# A designed minibinder against an actinomycete acylphosphatase

Target, acylphosphatase from Actinomycetes (possibly one domain of a longer protein): MGFRWWTRARALELGLVGQARNLTDGRVAVTAEGDRGACERLLDLLKGDSTPGRVTSVTESWSGASGAFTGFVEA

Starting minibinder, the first reference: QNNFANAGGGVLRLIADLDPDVNDEEMARAVLEAMREFAARGDRELVREAWEFMQRLRRRDPEIDPAIVDEVDRIYREFMSR

Modelled complex:
């Protein structure tokens, strides 16, 4: 597909760590950790029309830094 | 309510629901747009990753508009030949 690749590339550009993971039902779970403004930028990109393919919905939540990631991966 | 812990960092978690009818041409355009931004910022590693992804996409779907493919190849050559 390519959505996870695109998300990773944008996240790296923004200096974020985390992952984009395919769920078994076809949805994609994204975890991005880093600067709040960069995370907000990534969210805006994912909700916009620049994504590969068509995103029909995005459901997001925010939490404190976890420190669990050192890079951004496709999973 | 004290649920805003803005210590200069945080975690965004989201679930994206994708349209299963996404075609490869839309994918290719998004890759080109990303690649243009990476090139404008001088990020050679991301330019290379975008080019490599486009090669994989071309192998899967040879009917992608050649103009998109040609532009991706042109951006890549400019960065790698310097």
């Amino acid at each position: 597909m390519g959505f996870r690749w695109w998300t990773r590339a944008r996240a790296l550009e923004l200096g974020l760590v985390g992952q984009a993971r395919n769920l078994t039902d076809g949805r994609v779970a994204v975890t991005a950790e880093g600067d709040r403004g960069a995370c907000e930028r990534l969210l805006d990109l994912l909700k916009g029309d620049s994504t590969p393919g068509r995103v029909t919905s995005v459901t997001e939540s925010w939490s404190g830094a976890s420190g669990a990631f050192t890079g951004f991966v496709e999973a | 309510q004290n649920n805003f812990a803005n210590a200069g960092g945080g975690v965004l978690r989201l679930i994206a629901d994708l349209d299963p009818d996404v075609n490869d041409e839309e994918m290719a355009r998004a890759v080109l747009e990303a690649m243009r931004e990476f090139a404008a910022r001088g990020d050679r590693e991301l330019v290379r990753e975008a080019w490599e992804f486009m090669q994989r996409l071309r192998r899967r779907d040879p009917e992608i508009d050649p103009a998109i493919v040609d532009e991706v190849d042109r951006i890549y050559r400019e960065f790698m030949s310097r």

Structures and outcomes here are computed, not measured: a model's score, rather than an assay, decides how each design compares with the reference.

## Step 1: p.Leu14Phe/p.Phe38Lys

Leu14 lies in the binder's first strand, where it shares backbone hydrogen bonds with the target's Val30 and packs on the target's Val30, Leu46, Val58 and Glu60. Phe38, on the binder's first helix, rests against the target's Ala9 and Glu13. The substitutions enlarge the first side chain and exchange the second, an aromatic ring, for a charged lysine.

The double variant is far inferior by the score, and the reference stands. The model settles on no reliable placement for it, so there are no new contacts to read. Losing the ring's nonpolar surface at position 38 may contribute, but the two changes are not separated.

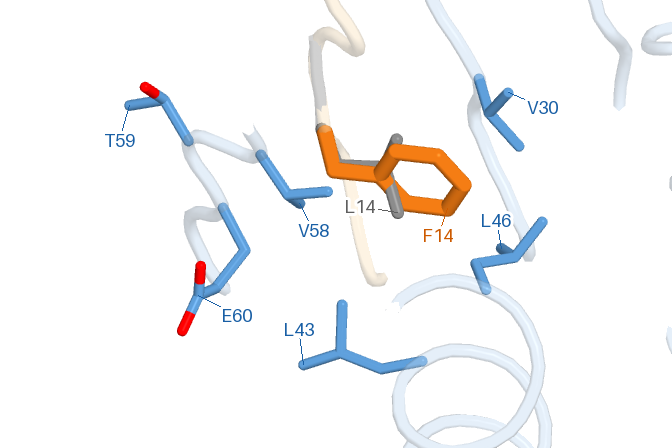
Close-up of p.Leu14Phe, with the old side chain in gray, the new one in orange and the target's Val30, Leu43, Leu46, Val58, Thr59 and Glu60 in blue. In every panel, a dashed line is a polar contact in that particular model; the description keeps to bonds found in a majority of the models.

## Step 2: p.Leu14Phe/p.Met27Phe

The same strand substitution is now paired with one at Met27, a first-helix residue of the binder that packs on the target's Met1, Gly2 and Pro52.

This pair is predicted to bind more weakly than the reference, which is kept. Phe14 retains every contact of Leu14 and adds the target's Leu43, while Phe27 keeps Gly2 and Pro52 but leaves Met1. The contacts alone do not explain the loss; strain from fitting a bulkier ring at position 14 is one possibility.

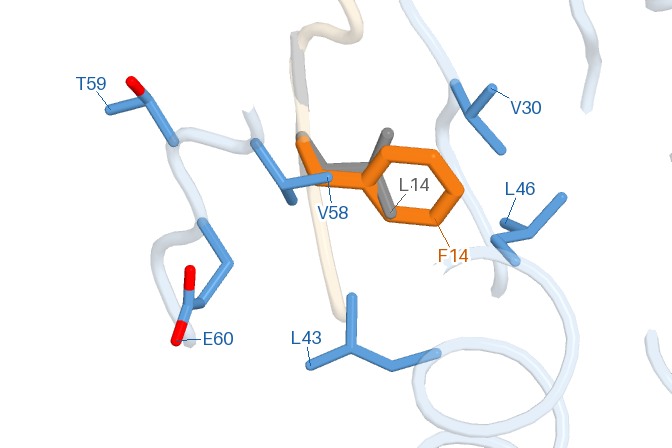
Close-up of p.Leu14Phe beside the target's Val30, Leu43, Leu46, Val58, Thr59 and Glu60.

## Step 3: p.Ala34Arg/p.Ala50Met

Both substitutions replace a small helical residue of the binder with a long one. Ala34 makes only glancing contact with the target's Trp6 and Arg10; Ala50, on the second helix, packs on the target's Trp5.

A large predicted loss follows, leaving the reference unchanged. The model gives no dependable position for either new side chain. Arginine at 34 would bring positive charge towards the target's Arg10, a plausible source of repulsion, though methionine at 50 could equally be at fault.

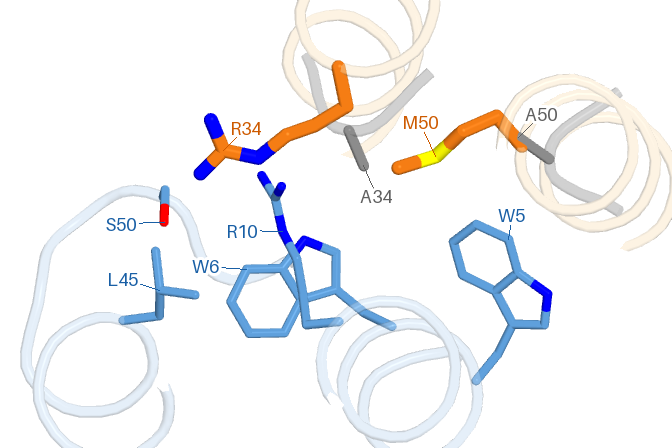
Close-up of p.Ala34Arg and p.Ala50Met, the variant laid onto the earlier design's pose, with the target's Trp5, Trp6, Arg10, Leu45 and Ser50.

## Step 4: p.Val11Ala/p.Ile15Thr

Val11 and Ile15 belong to the binder's first strand. Val11 packs on the target's Glu33 and Ala65 and pairs through its backbone with Ser63; Ile15 packs on the target's Arg27 and Ala29 and pairs with Thr59.

The score barely distinguishes this variant from the reference, which is retained. Ala11 gives up Ala65 and Thr15 gives up Ala29, yet both backbone pairings survive. That preserved pairing probably explains why trimming the side chains costs so little.

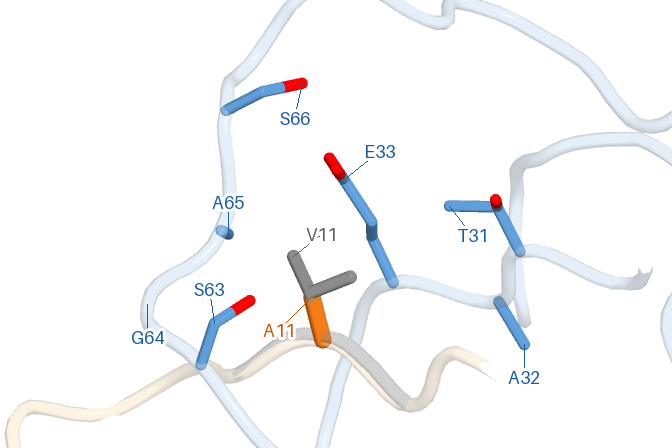
Close-up of p.Val11Ala with the target's Thr31, Ala32, Glu33, Ser63, Gly64, Ala65 and Ser66.

## Step 5: p.Val31Ala/p.Leu46Phe

Val31 on the binder's first helix packs on the target's Trp5. Leu46 on its second helix packs on the target's Ala9, Leu12 and Glu13. One substitution removes bulk and the other adds an aromatic ring.

The variant is far inferior by the score and is set aside. With no trustworthy pose predicted, the contacts cannot show which substitution does the damage, or how.

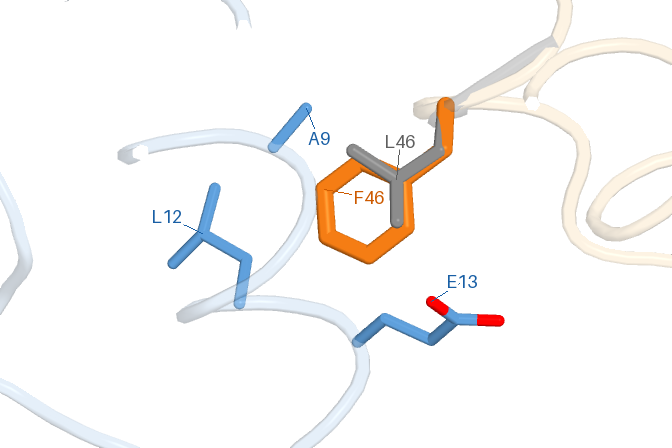
Close-up of p.Leu46Phe, the variant laid onto the earlier design's pose, with the target's Ala9, Leu12 and Glu13.

## Step 6: p.Leu12Ala/p.Arg41Lys

Leu12, in the binder's first strand, pairs with the target's Ala32 and packs on Cys39, Leu43, Glu60 and Trp62. Arg41, on the first helix, forms a salt bridge with the target's Glu13. Here the large leucine becomes alanine, and one positive residue replaces another.

The pair is predicted to strengthen binding by a wide margin and becomes the new reference. The binder's pose shifts: Ala12 now pairs with the target's Gly34 and packs on Arg36 and Trp62, while Lys41 preserves the salt bridge. Binder Arg13 gains a salt bridge with the target's Glu33, a likely contributor to the gain, although neither substitution is tested alone.

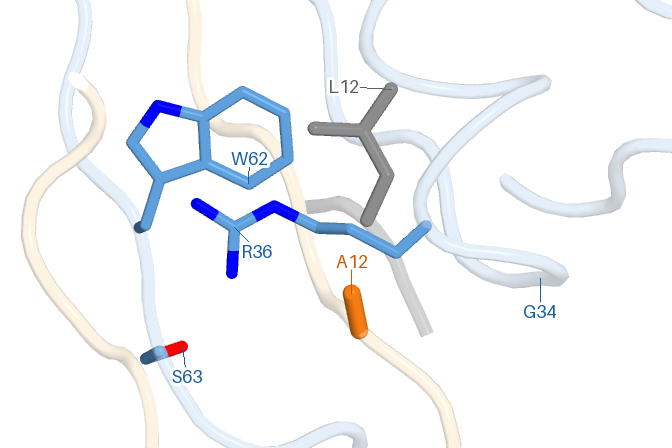
Close-up of p.Leu12Ala, the old binder laid onto the new pose, with the target's Gly34, Arg36, Trp62 and Ser63.

## Step 7: p.Ala30Ile/p.Glu37Tyr

In the new reference, the binder's Ala30 packs on the target's Pro52. Its Glu37 forms a salt bridge with the target's Arg10 but also lies near the like-charged Glu13. Isoleucine adds bulk at the first site, and tyrosine removes the charge at the second.

A large predicted loss results, so the reference remains. The interface is not placed with confidence. Tyrosine cannot supply the negative charge that Arg10 meets in the reference, which may be part of the cost; the added bulk at 30 is another candidate.

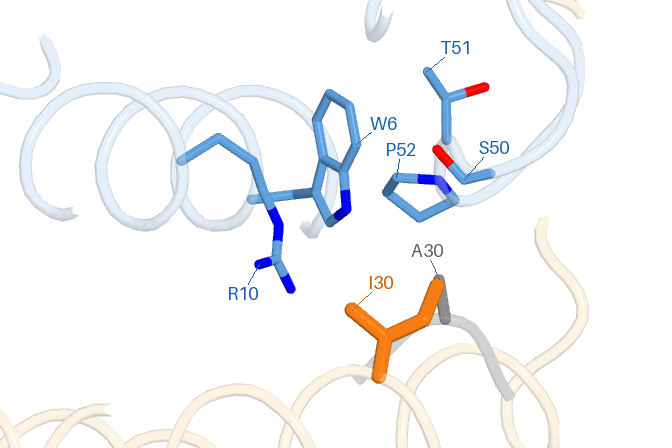
Close-up of p.Ala30Ile with the target's Trp6, Arg10, Ser50, Thr51 and Pro52.

## Step 8: p.Phe4Thr/p.Arg13Leu

Phe4, in a binder loop, packs on the target's Arg36 and Trp62. Arg13 packs on the target's Thr31 and Glu33, bridges to Glu33, pairs with Ser63 and hydrogen-bonds to Ser66.

The double substitution is predicted to weaken binding severely, and the reference holds. Thr4 has no stable contact with the target. Leu13 turns to a different set of target residues, pairing with Ala32 and packing on Cys39, Leu43, Glu60 and Trp62. The lost charge pair with Glu33 is a reasonable partial explanation, alongside the missing Phe4 ring.

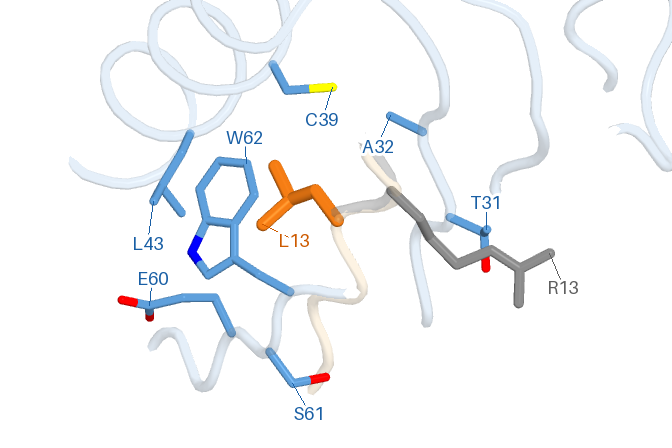
Close-up of p.Arg13Leu with the target's Thr31, Ala32, Cys39, Leu43, Glu60, Ser61 and Trp62.

## Step 9: p.Val11Thr/p.Glu37Asp

Val11 now packs on the target's Gly34 and Ala65. Glu37 still bridges to the target's Arg10 with Glu13 close by. Threonine brings a polar group to the strand, and aspartate keeps the helix's negative charge on a shorter side chain.

This variant is superior by the score, a plain gain, and it takes over as the reference. Thr11 keeps Gly34 but not Ala65, and binder Phe4 loses its packing on the target's Trp62. Asp37 holds the Arg10 salt bridge without the close approach to Glu13, so reduced repulsion may help; the share due to Thr11 is unknown.

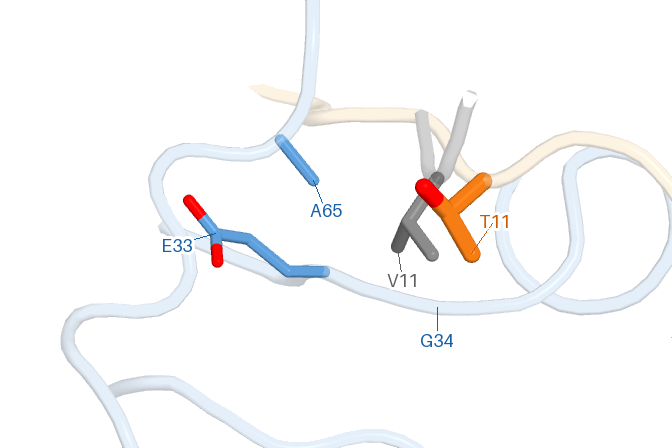
Close-up of p.Val11Thr with the target's Glu33, Gly34 and Ala65.

## Step 10: p.Leu18Val/p.Ala30Val

Leu18 of the binder's strand pairs with the target's Val28 and packs on a nonpolar cluster of Phe3, Val30, Leu46, Val55 and Val58. Ala30 packs on the target's Pro52. Both positions receive valine.

The result is a large predicted loss, and the reference is unchanged. Val18 keeps the backbone pairing, Phe3 and Val55, but no longer reaches Val30, Leu46 or Val58. Val30 of the binder contacts the target's Trp6 in place of Pro52. Poorer filling of the nonpolar cluster may matter, but so may the bulk added at position 30.

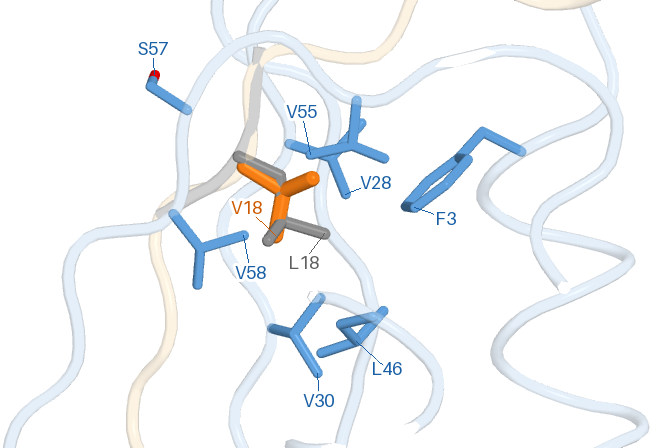
Close-up of p.Leu18Val with the target's Phe3, Val28, Val30, Leu46, Val55, Ser57 and Val58.

## Step 11: p.Leu18Gln/p.Met27Asn

Leu18 is again replaced, this time by a polar amide. Met27, which packs on the target's Gly2, Phe3 and Pro52, also becomes an amide.

By the score, the variant is far inferior, and the reference is kept. The pose shifts; Gln18 retains only Phe3, and the Asn27 side chain hydrogen-bonds to the backbone of the target's Gly2. Polar amides are poorly matched to the nonpolar surfaces that Leu18 and Met27 cover, a likely reason for the loss.

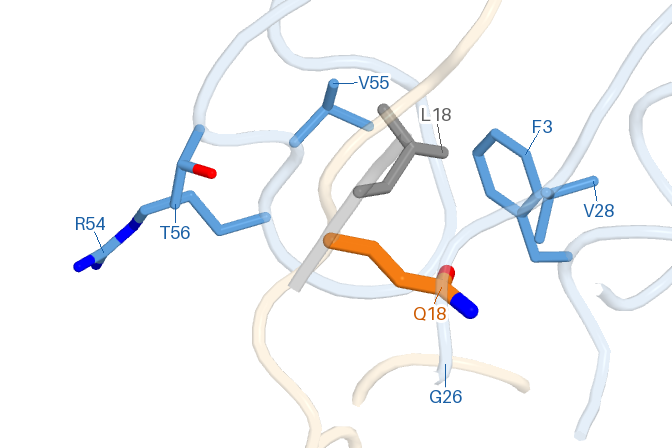
Close-up of p.Leu18Gln, the old binder laid onto the new pose, with the target's Phe3, Gly26, Val28, Arg54, Val55 and Thr56.

## Step 12: p.Asp19Leu/p.Val31Ala

Asp19 packs on the target's Arg27, pairs through its backbone with Thr56 and Ser57, and makes a further hydrogen bond to Thr56. Val31 packs on the target's Trp5. Leucine and alanine replace them.

No meaningful change is predicted, so the reference stays in place. Leu19 maintains the backbone bonds and packs on Gly26 and Arg27, while Ala31 still touches Trp5. The persistence of these main contacts fits the level result.

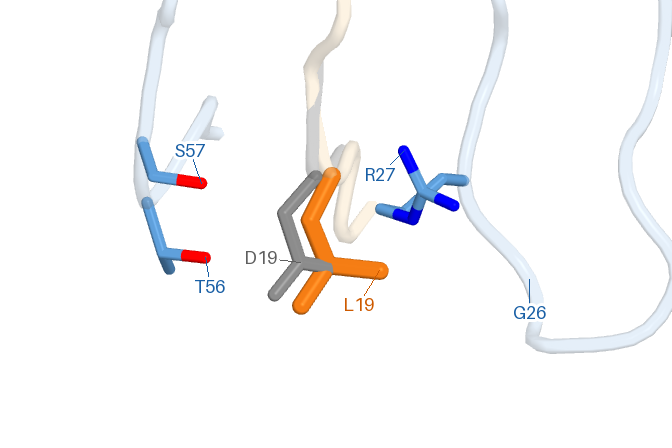
Close-up of p.Asp19Leu with the target's Gly26, Arg27, Thr56 and Ser57.

## Step 13: p.Ala16Leu/p.Leu18Met

Ala16 pairs with the target's Val30 through its backbone, and Leu18 occupies the nonpolar cluster described above. The substitutions lengthen the first side chain and exchange the second for another long, nonpolar one.

The variant scores about level with the reference and is not carried forward. Leu16 adds packing on the target's Val30 and Glu60; Met18 reproduces all of Leu18's contacts. Their similar size and nonpolar character plausibly make that exchange easy.

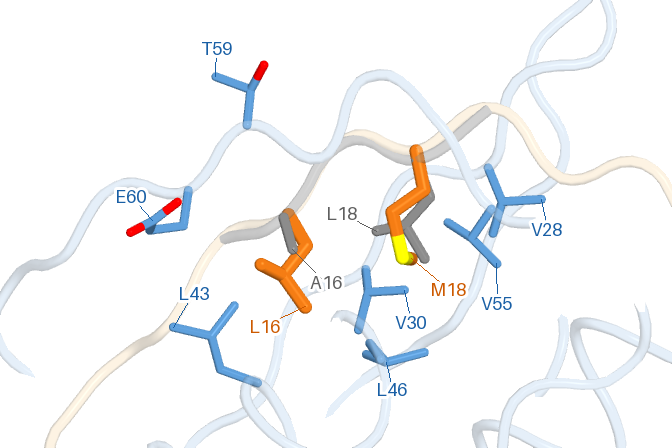
Close-up of p.Leu18Met and p.Ala16Leu with the target's Val28, Val30, Leu43, Leu46, Val55, Thr59 and Glu60.

## Step 14: p.Leu18Pro/p.Glu33Gly

Proline now replaces Leu18, and glycine replaces the binder's Glu33, a helical residue only lightly in contact with the target's Arg10 and Ser50.

Again the prediction shows no clear gain or loss, and the reference remains. Pro18 packs only on the target's Phe3 and Val28 and loses the backbone pairing, as expected for a residue without a backbone NH. The pose shifts, and binder Phe4 gains packing on the target's Arg36 and Trp62. That may offset the losses, but the contacts do not settle the matter.

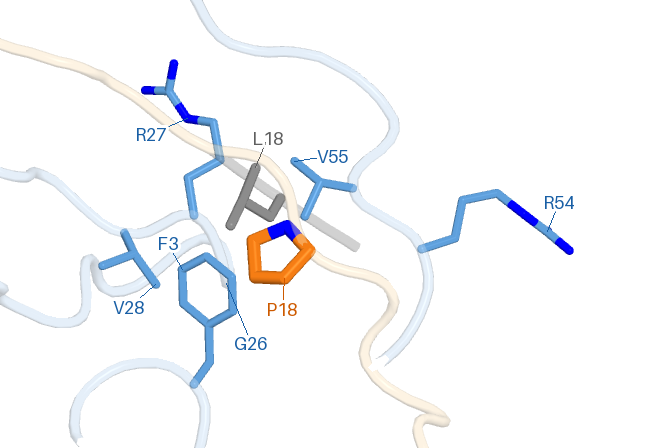
Close-up of p.Leu18Pro, the old binder laid onto the new pose, with the target's Phe3, Gly26, Arg27, Val28, Arg54 and Val55.

## Step 15: p.Asp17Glu/p.Met27Ala

Asp17 forms a salt bridge with the target's Arg27 and pairs with Thr59. Met27 packs on the target's Gly2, Phe3 and Pro52. Glutamate extends the acidic side chain; alanine removes most of the methionine.

The pair is predicted to bind more weakly, and the reference is retained. Glu17 packs on Arg27 without the salt bridge and pairs instead with Thr56 and Ser57. Ala27 only grazes Met1 and Pro52. Reduced nonpolar contact at 27 is a likely factor, together with the lost charge pair.

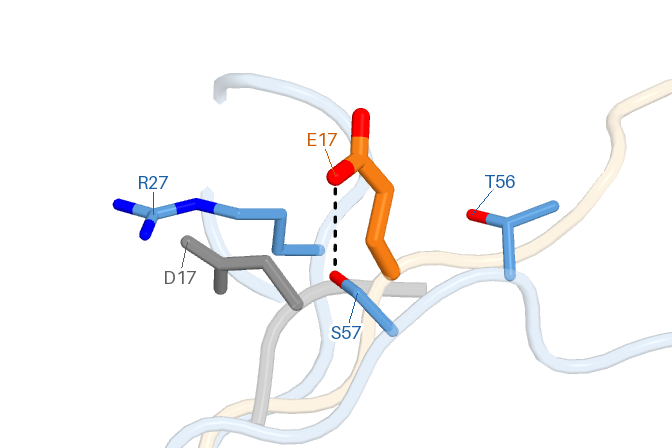
Close-up of p.Asp17Glu, the old binder laid onto the new pose, with the target's Arg27, Thr56 and Ser57.

## Step 16: p.Phe38Gly/p.Glu49Lys

Phe38 packs on the target's Ala9 and Glu13, and Glu49 on the second helix forms a salt bridge with the target's Arg8. Glycine removes the ring, and lysine reverses the charge.

A large predicted loss leaves the reference as it was. The model cannot place the variant reliably. Lysine facing Arg8 would replace attraction with repulsion, a probable contribution that remains entangled with the loss of the ring.

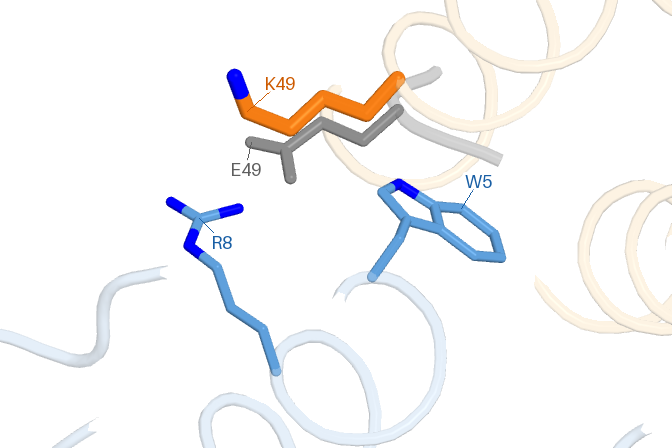
Close-up of p.Glu49Lys with the target's Trp5 and Arg8.

## Step 17: p.Asp21Phe/p.Arg60Trp

Asp21, at the end of the binder's strand, pairs through its backbone with the target's Arg54. Arg60, on the second helix, packs on the target's Met1. Both become large aromatic residues.

The variant is inferior by the score, and the reference is not replaced. Neither new ring finds a lasting contact with the target, and the pose shifts. Loss of the strand-end pairing offers a plausible, though unisolated, reason.

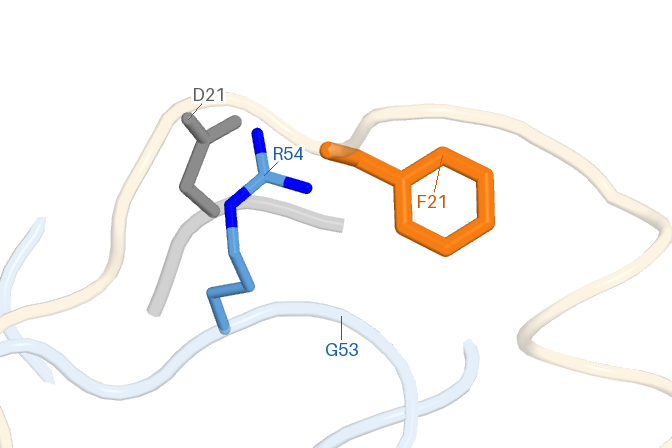
Close-up of p.Asp21Phe with the target's Gly53 and Arg54.

## The best design and what the target wants

The best design is the reference established in Step 9, carrying p.Leu12Ala/p.Arg41Lys and p.Val11Thr/p.Glu37Asp. It is predicted to bind far more tightly than the starting design.

Final minibinder: QNNFANAGGGTARLIADLDPDVNDEEMARAVLEAMRDFAAKGDRELVREAWEFMQRLRRRDPEIDPAIVDEVDRIYREFMSR

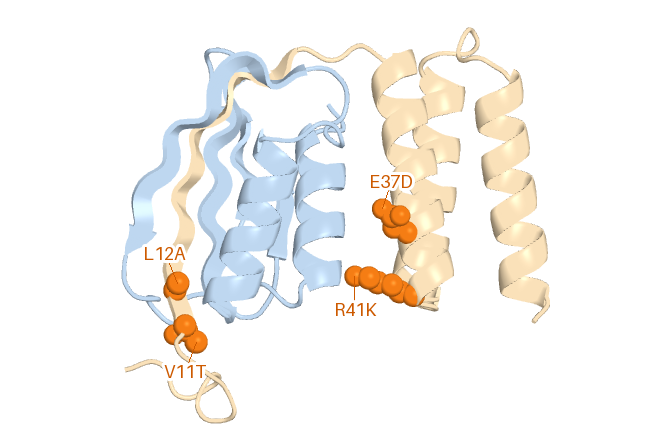
The whole final complex, with the target in pale blue, the binder in pale orange and the side chains that differ from the start as orange spheres.

The predictions favor a binder strand that pairs with the target on both sides: binder positions 12, 14, 16 and 18 with Gly34, Ala32, Val30 and Val28, and positions 13, 15, 17, 19 and 21 with the stretch from Ser63 to Arg54. Alanine at 12 accompanies the favored pose. Leucine suits position 14, while phenylalanine there appears only in losing pairs. At 18, leucine or methionine fills the nonpolar cluster; glutamine and valine accompany large losses, but the level result with proline warns against a strict rule.

Charge should complement the target: Arg13 for Glu33, Asp17 for Arg27, Asp37 for Arg10, Lys41 for Glu13 and Glu49 for Arg8. Removing or reversing these charges coincides with losses wherever it is tried, always alongside another substitution.

On the helices, the predictions favor nonpolar Met27, Phe38 and Leu46, and small Ala30, Ala34 and Ala50. Bulk at those alanines, or polar replacements at 27 and 38, is best avoided, with the caution that no substitution there is tested alone. Positions 11, 15, 16, 19 and 31 look more forgiving, provided the strand's backbone pairing is kept.